# Tuning an antibody against a tRNA splicing endonuclease

The target is the tRNA splicing endonuclease of Metallosphaera yellowstonensis, possibly just one domain of it: MIETDLSHYLINLTSVKEGHYDDIVSKIIDGRIDEITDRLTELATNEENGWNKLVVYLDLRMRGKRLANSNIPNVVSVVDRSDKPTTFVMIASETRPINLVRLIKLLDLSKSLGVNVVLAIVDKYGDVTYYSLEEINLLK

The starting antibody Fv, with heavy (HC) and light (LC) chains each numbered sequentially: VH: QVQLVESGGGVVQPGGSLRLSCAASGFTSEFDDMHWVRQVPGKGLEWVAIIIDSLGFTYYADSVQGRFTISRDNSKKTLFLRMNSLRAEDTAVYYCAKENPYPPYFDYWGQGTLVTVSS VL: DIQMTQSPSTLSASVGDRVTITCRASQGISNLLAWYQQKPGKAPKLLIYKISNLQSGVPSRFSGSGSGTEFTLTITSLQPEDFATYYCQQTKLPYTFGQGTKVEIK

Modelled complex:
Amino acid sequence: MIETDLSHYLINLTSVKEGHYDDIVSKIIDGRIDEITDRLTELATNEENGWNKLVVYLDLRMRGKRLANSNIPNVVSVVDRSDKPTTFVMIASETRPINLVRLIKLLDLSKSLGVNVVLAIVDKYGDVTYYSLEEINLLK
Amino acid sequence: QVQLVESGGGVVQPGGSLRLSCAASGFTSEFDDMHWVRQVPGKGLEWVAIIIDSLGFTYYADSVQGRFTISRDNSKKTLFLRMNSLRAEDTAVYYCAKENPYPPYFDYWGQGTLVTVSS
Amino acid sequence: DIQMTQSPSTLSASVGDRVTITCRASQGISNLLAWYQQKPGKAPKLLIYKISNLQSGVPSRFSGSGSGTEFTLTITSLQPEDFATYYCQQTKLPYTFGQGTKVEIK
């Protein structure tokens, strides 16, 4: 069995709007994958981590979360009923190393914005595990 | 050894556009958290915008949201501020500033470039 | 937005005086407070970060204190080079500065 293009993925959330993922998710739920084959190929080839982003977006939407574009690559915003960001969800793959410098930068930014940080780890089967992250100060 | 040098200031009419540049030198690795801060002559400081390149994150003061765009060219270590729909109240000296990421404060500032918006 | 209110706006003092500048935040800012000095025609210079930590090269006559919403900058023995304008800054986005305190020679 030849491995498909869907096994490859790219990161770039700045080029993807919420409506783009909403349409893809709706068609997946409805079983209309034929209508989005080119868009799935585009996610696999042009957007790093595109498959994992779609999986997490779908999982969060099915859990009833309101989502918005964070304008941060590989980060999805969970928002409250007033569309105020409450949580940044950083999306990572089980099979790839996590950029620790970027994660620390996200934690620093989240402190400035007053939002929580969650790390979403996607395994090779599309199962998502969520970790709540927080900077702690250890006193002497 | 770290140096920030702004350029591109000048006189422009209301409704006009201008692009400021900030050239950075002496940085070895952490040219990441960059800001624009402005000061009306004889008045106080006003923060304008941030870019965090490693996150692709930008954020703006309410007074400039939708009119100004912060960006950078990492290969040349240059920060930009594109200012559209300029108003008289945008007249100020514009500084680029580098934030220390741990903790947040501005440890390096440029000399400033003057933007004058008048007819 | 978090508003930062400095007092006084202007302060007249003599060399050797003890000077205190107050900065009040409209809501809690944790320890995200810095102080800057600015001389005419120059960019601001960092003095203090995280309320009370002196930046390298800043004389020990400068000190910062406070918590919650009330913060102070103190100069224990004013020197000729200390006549300048001082700004507090909070570092929750969007960042905001106090309106400044000009320290003038009496």

All structures here are computer models, and every effect on binding is predicted from them rather than measured.

## LC L93F

What happens when a leucine in CDR-L3 becomes phenylalanine? The variant ranks lower than the starting design, which remains the reference. LC L93 rests against target S112 and L113, and its backbone hydrogen-bonds to that of S112. With phenylalanine, the model finds no reliable binding arrangement. A rigid ring may fit this spot less well than a branched aliphatic side chain.

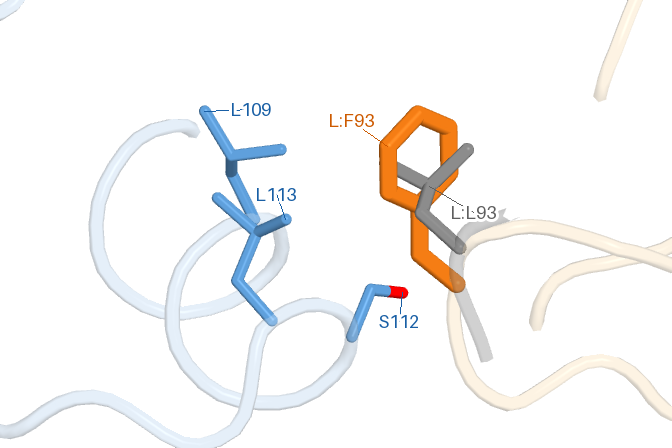
LC L93F overlaid on the earlier pose near target L109, S112 and L113, with the old side chain gray, the new one orange and target residues blue. In every panel, a dashed line is a polar contact in that particular model; some don't hold up in repeat predictions, and the text doesn't count them.

## LC Y95R

Does arginine do more than tyrosine further along that loop? Predicted binding is essentially unchanged, and the reference stays. The tyrosine only grazes target S112, whereas arginine hydrogen-bonds to it in a shifted pose. A new hydrogen bond need not be a net gain, since polar groups must give up water to form it.

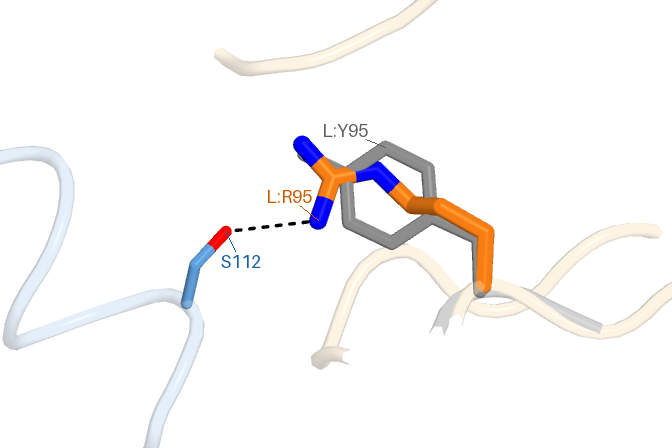
LC Y95R beside target S112, with the old binder overlaid on the new pose.

## HC N100G

Can removing a side chain from CDR-H3 make a difference? The variant is a better predicted binder and becomes the reference. Neither asparagine nor glycine keeps steady contact with the target. The pose shifts and HC Y102 stops packing against target D108, so the contacts do not explain the gain. Glycine allows unusual backbone angles and may let the loop settle more comfortably.

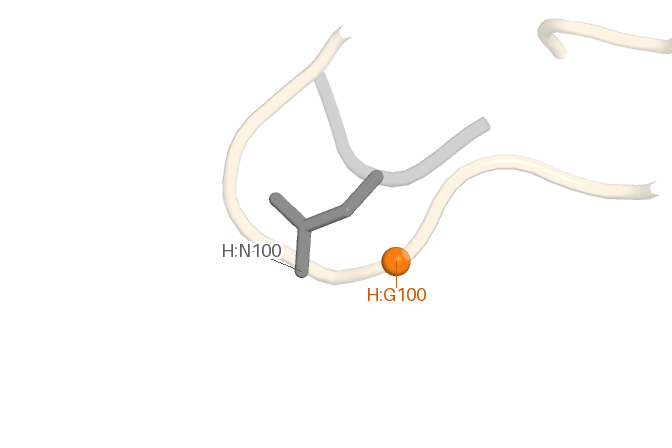
HC N100G, with the old binder overlaid on the new pose and no target residue close enough to draw.

## LC L93W

How does tryptophan fare in place of the CDR-L3 leucine? It ranks far lower and is discarded. The leucine's packing on target S112 and L113 and its backbone hydrogen bond give way to a complex that cannot be modelled with confidence. Together with phenylalanine, this suggests that extra hydrophobic bulk is no substitute for the right shape.

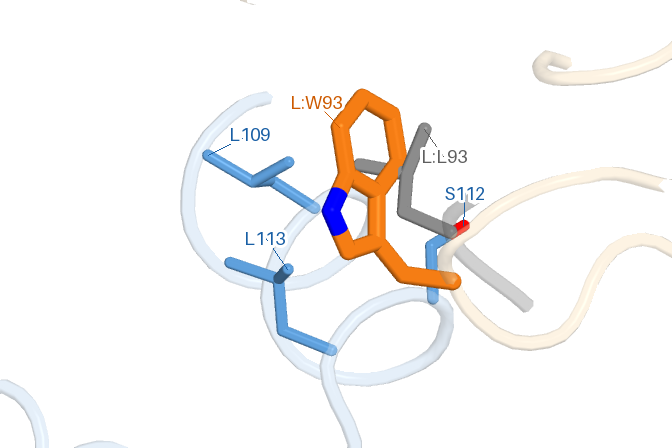
LC L93W overlaid on the earlier pose, with target L109, S112 and L113.

## HC P104H

What if a CDR-H3 proline becomes histidine? The mutation is expected to enhance affinity and joins the reference. Proline only brushes target S112, while histidine packs against target D108 and hydrogen-bonds to its backbone. Unlike proline, histidine can donate hydrogen bonds, which plausibly suits this polar stretch of helix.

The pose also shifts: LC L32 now lies against target K111, and LC L93 gains a further hydrogen bond to target S112. Some of the benefit may therefore come from better seating of the light chain.

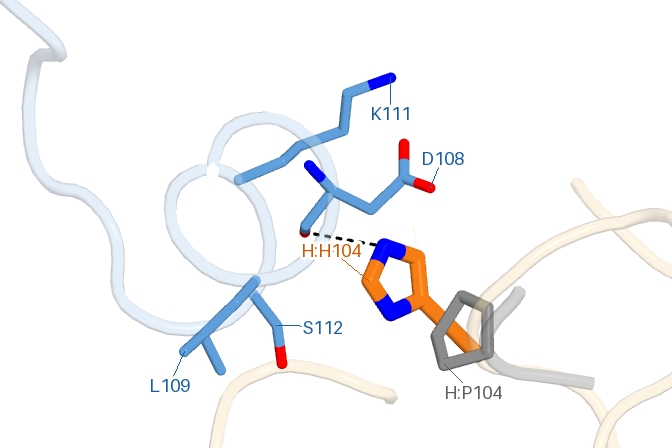
HC P104H with target D108, L109, K111 and S112.

## LC K92R

Does it matter which basic residue sits at LC 92? The swap is predicted to be tolerated without benefit, so lysine stays. Lysine skims target S112, and arginine, in a shifted pose, skims target K111, S112 and G114. Neither makes a firm interaction, and none of these neighbors offers a negative charge.

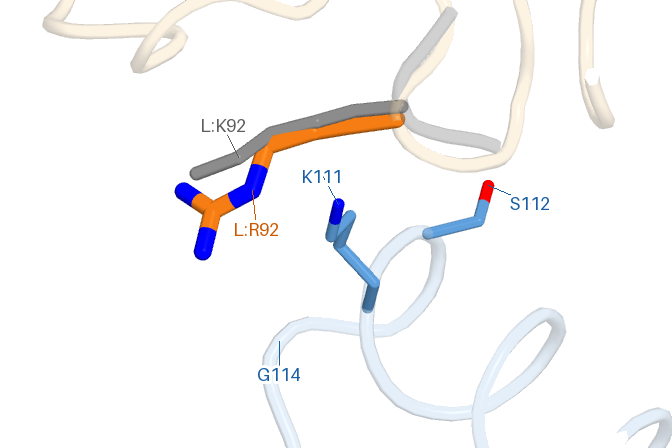
LC K92R with target K111, S112 and G114.

## HC S54A/LC L93G

What comes of trimming a side chain in each chain? Predicted binding is greatly reduced, and both mutations are dropped. In the reference, HC S54 makes a backbone hydrogen bond with target R102, and LC L93 packs and hydrogen-bonds around target S112. The variant has no dependable pose. Glycine removes the leucine's packing surface and loosens the backbone, making it a likely culprit, but the pair cannot be separated here.

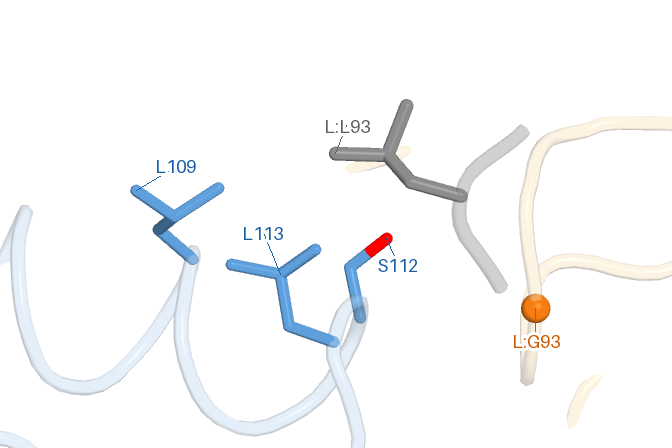
LC L93G overlaid on the earlier pose, with target L109, S112 and L113.

## HC E30D

Does shortening an acidic side chain in CDR-H1 matter? The variant ranks about level with the reference and is not kept. Glutamate just reaches target K105, and aspartate has no steady contact, while nearby HC D32 begins to pack against that lysine. HC 30 appears to be peripheral.

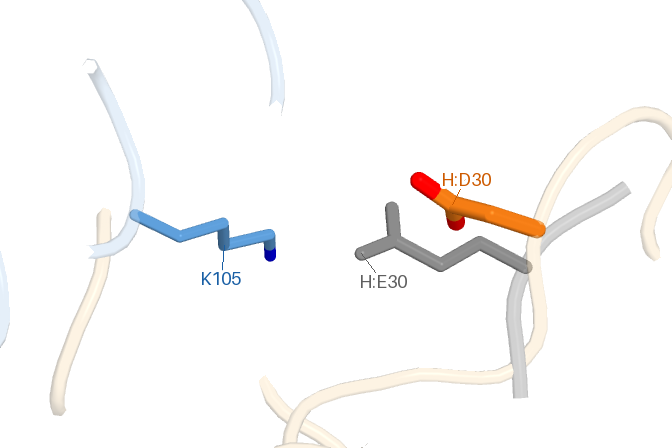
HC E30D with target K105.

## HC G56N/LC N31D

What about an amide in CDR-H2 together with an acid in CDR-L1? The pair is predicted to be advantageous, and both enter the reference. HC G56 hardly meets target N71, but asparagine hydrogen-bonds to the backbone of that loop residue. LC N31 has no steady partner, but aspartate forms a salt bridge with target K111.

Elsewhere, HC D32 gains a salt bridge to target K105, and HC F57 packs against target L113. In exchange, HC S54 loses its hydrogen bond to target R102, and packing is lost between HC D33 and target K105 and between HC L55 and target L106. Both mutations give a polar group on the target a complementary partner, though neither can be credited alone.

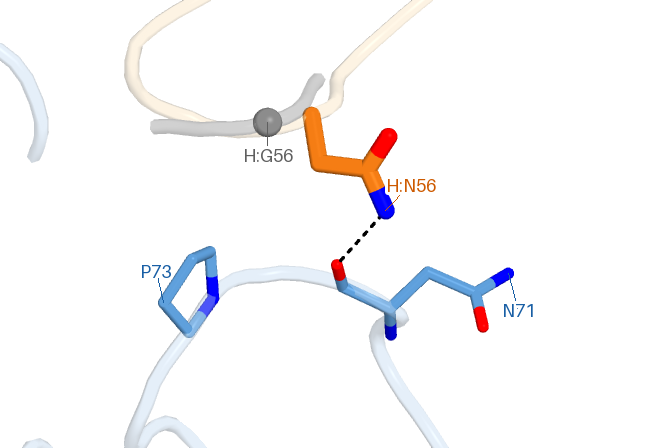
HC G56N with target N71 and P73.

## LC K92S/LC Y95V

Can CDR-L3 manage with smaller residues on either side of its leucine? This variant is a poorer predicted binder and is set aside. Serine touches target S112 as lightly as lysine does, and valine loses the tyrosine's faint contact with it.

The larger changes are indirect. HC H104 trades its packing and hydrogen bond with target D108 for a hydrogen bond to target S112, while LC T91 loses its backbone hydrogen bond to that serine. Since arginine is tolerated at either position, long side chains here may help support neighboring residues, though either mutation could be responsible.

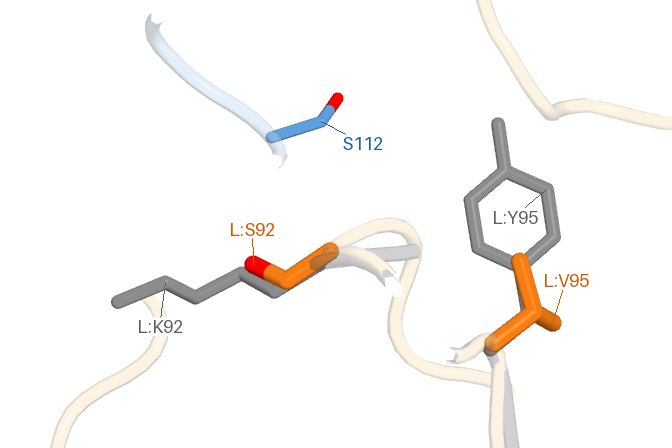
LC K92S/LC Y95V beside target S112, with the old binder overlaid on the new pose.

## LC L93D

Can aspartate, which is branched like leucine, take its place? The mutation is predicted to be severely damaging, and leucine is retained. Its hydrogen bonds to target S112 and packing on target S112 and L113 are replaced by no credible docking at all. A charge beside a hydrophobic side chain is probably costly. With the aromatic results, this suggests that the site needs both modest size and nonpolar character.

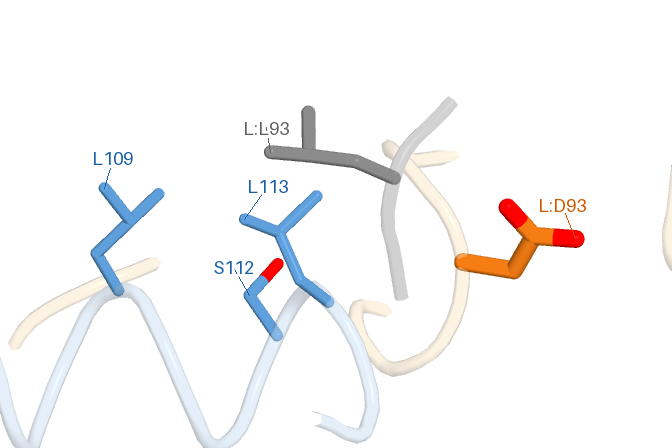
LC L93D overlaid on the earlier pose, with target L109, S112 and L113.

## HC L55D/HC P103H

What follows from an acid in CDR-H2 and another histidine in CDR-H3? The variant ranks far below the reference, which stands. HC L55 normally nestles among target I72, R102, K105 and L109, and HC P103 lies against target D108. After the mutations, the model cannot place the antibody reliably.

The target's arginine and lysine might seem to invite an acid, but their long stems also form a nonpolar surface with I72 and L109. Aspartate probably suits that surface poorly, although losing the proline's rigidity could contribute too.

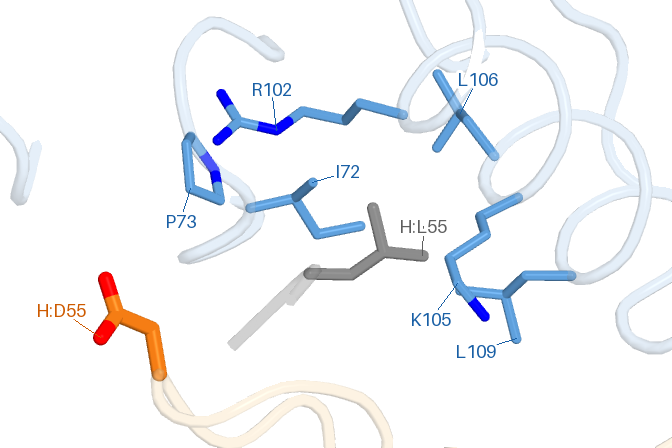
HC L55D overlaid on the earlier pose, with target I72, P73, R102, K105, L106 and L109.

## HC S54F

Is there room for an aromatic ring at HC 54? Predicted binding stays about the same, and serine is kept. In the current reference, serine only grazes target P73, R102 and K105, whereas phenylalanine packs against target V101, R102 and K105. The ring evidently fits, but the added contact brings no clear advantage.

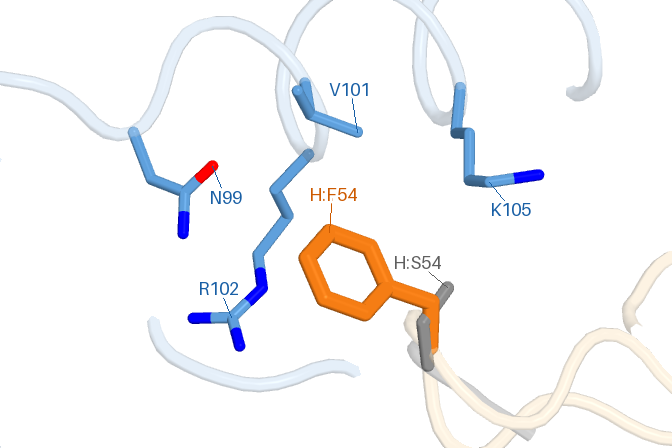
HC S54F with target N99, V101, R102 and K105.

## HC L55M/LC L32I

Are two leucines interchangeable with similar hydrophobic residues? The pair is expected to reduce affinity and is not adopted. Methionine at HC 55 keeps target I72 and K105 and picks up L106, but gives up R102 and L109. Isoleucine at LC 32 packs against target K111, as leucine does.

HC I52 also loses target L109, and LC L93 loses a hydrogen bond to target S112. New hydrogen bonds from HC S54 to target R102 and from HC H104 to target S112 apparently do not compensate. Poorer coverage of L109 is a plausible cause, though neither mutation is tested alone.

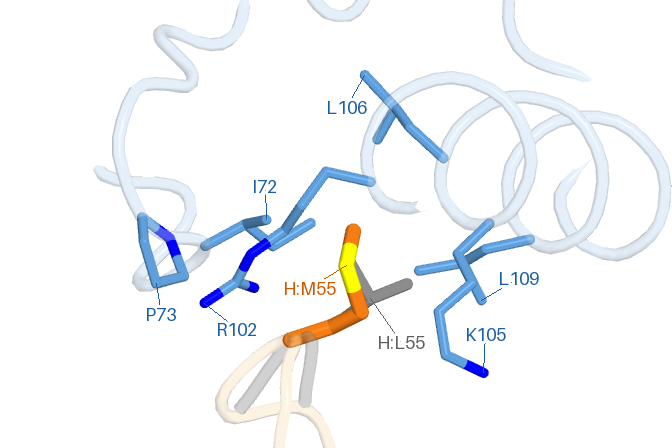
HC L55M with target I72, P73, R102, K105, L106 and L109.

## HC F57L

Does CDR-H2 need its phenylalanine ring? Leucine ranks lower, so phenylalanine remains. The ring covers target L109 and L113, while leucine contacts target L13 and I72 instead. HC Y59 and Y60 pick up contacts near the target's N-terminus, at H8, N12 and L13. Meanwhile HC D32 loses its salt bridge to target K105, HC I52 leaves target L109, and HC L55 leaves target R102. The broad ring seems to help hold the antibody on the helix.

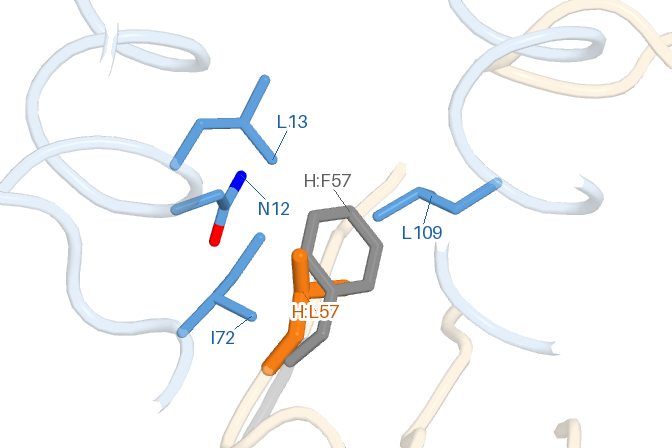
HC F57L with target N12, L13, I72 and L109, the old binder overlaid on the new pose.

## HC D32N/LC L93G

What if a CDR-H1 acid is neutralized while the CDR-L3 leucine becomes glycine? The result is a much poorer predicted binder, and the reference is unaltered. No trustworthy pose emerges. Asparagine cannot reproduce the salt bridge from HC D32 to target K105, and glycine cannot pack on target S112 and L113 as leucine does. LC L93G is common to both this variant and an earlier large drop, which casts suspicion on it and leaves the cost of HC D32N unknown.

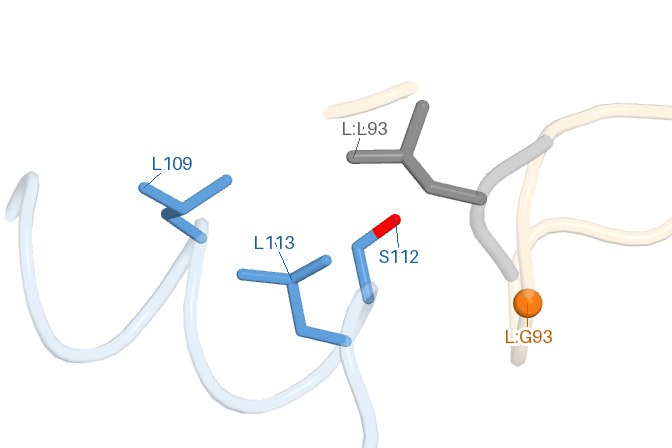
LC L93G overlaid on the earlier pose, with target L109, S112 and L113.

## LC S30D/LC D31E

Does CDR-L1 gain from an extra acid beside a lengthened one? Predicted binding is unchanged, and neither mutation is carried forward. Glutamate at LC 31 preserves the salt bridge to target K111. At LC 30, serine brushes that lysine, but aspartate makes no steady contact. An acid at LC 31 appears sufficient to satisfy it.

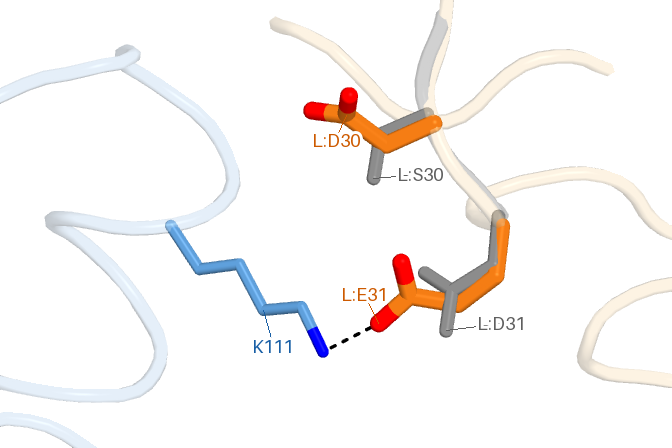
LC S30D/LC D31E beside target K111, with the old binder overlaid on the new pose.

## What this target wants from a binder

The best design carries HC G56N/HC N100G/HC P104H/LC N31D. It ranks far higher than the start, and its interface is modelled with moderate confidence.

Its sequence is: VH: QVQLVESGGGVVQPGGSLRLSCAASGFTSEFDDMHWVRQVPGKGLEWVAIIIDSLNFTYYADSVQGRFTISRDNSKKTLFLRMNSLRAEDTAVYYCAKEGPYPHYFDYWGQGTLVTVSS VL: DIQMTQSPSTLSASVGDRVTITCRASQGISDLLAWYQQKPGKAPKLLIYKISNLQSGVPSRFSGSGSGTEFTLTITSLQPEDFATYYCQQTKLPYTFGQGTKVEIK

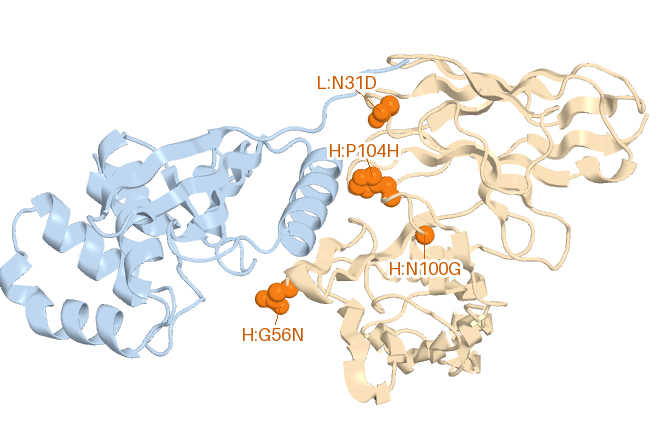
The whole final complex, with the target pale blue, the binder pale orange and side chains that differ from the start as orange spheres.

The predictions favor well-fitted hydrophobic side chains over target I72, L109 and L113. Leucine at LC 93 is the clearest preference, packing on target S112 and L113 while it and LC T91 hydrogen-bond to S112. Phenylalanine is preferred at HC 57 and, on evidence from paired mutations, leucine at HC 55. HC I52 and Y59 complete this nonpolar surface.

Around it, the favored design matches polar groups. HC D32 and D33 pair with target K105, and aspartate or glutamate at LC 31 pairs with target K111. HC H104 and N56 hydrogen-bond to the backbones of target D108 and N71, respectively. Glycine is favored at HC 100 despite making no steady contact.

The predictions argue against aromatic or acidic residues at LC 93 and against shrinking HC F57. Less directly, they discourage glycine at LC 93, an acid at HC 55, and shortening LC 92 and 95 together. Extra contacts or charges at the rim offer little predicted gain, so the priority is to preserve the fit along the target helix from K105 to L113.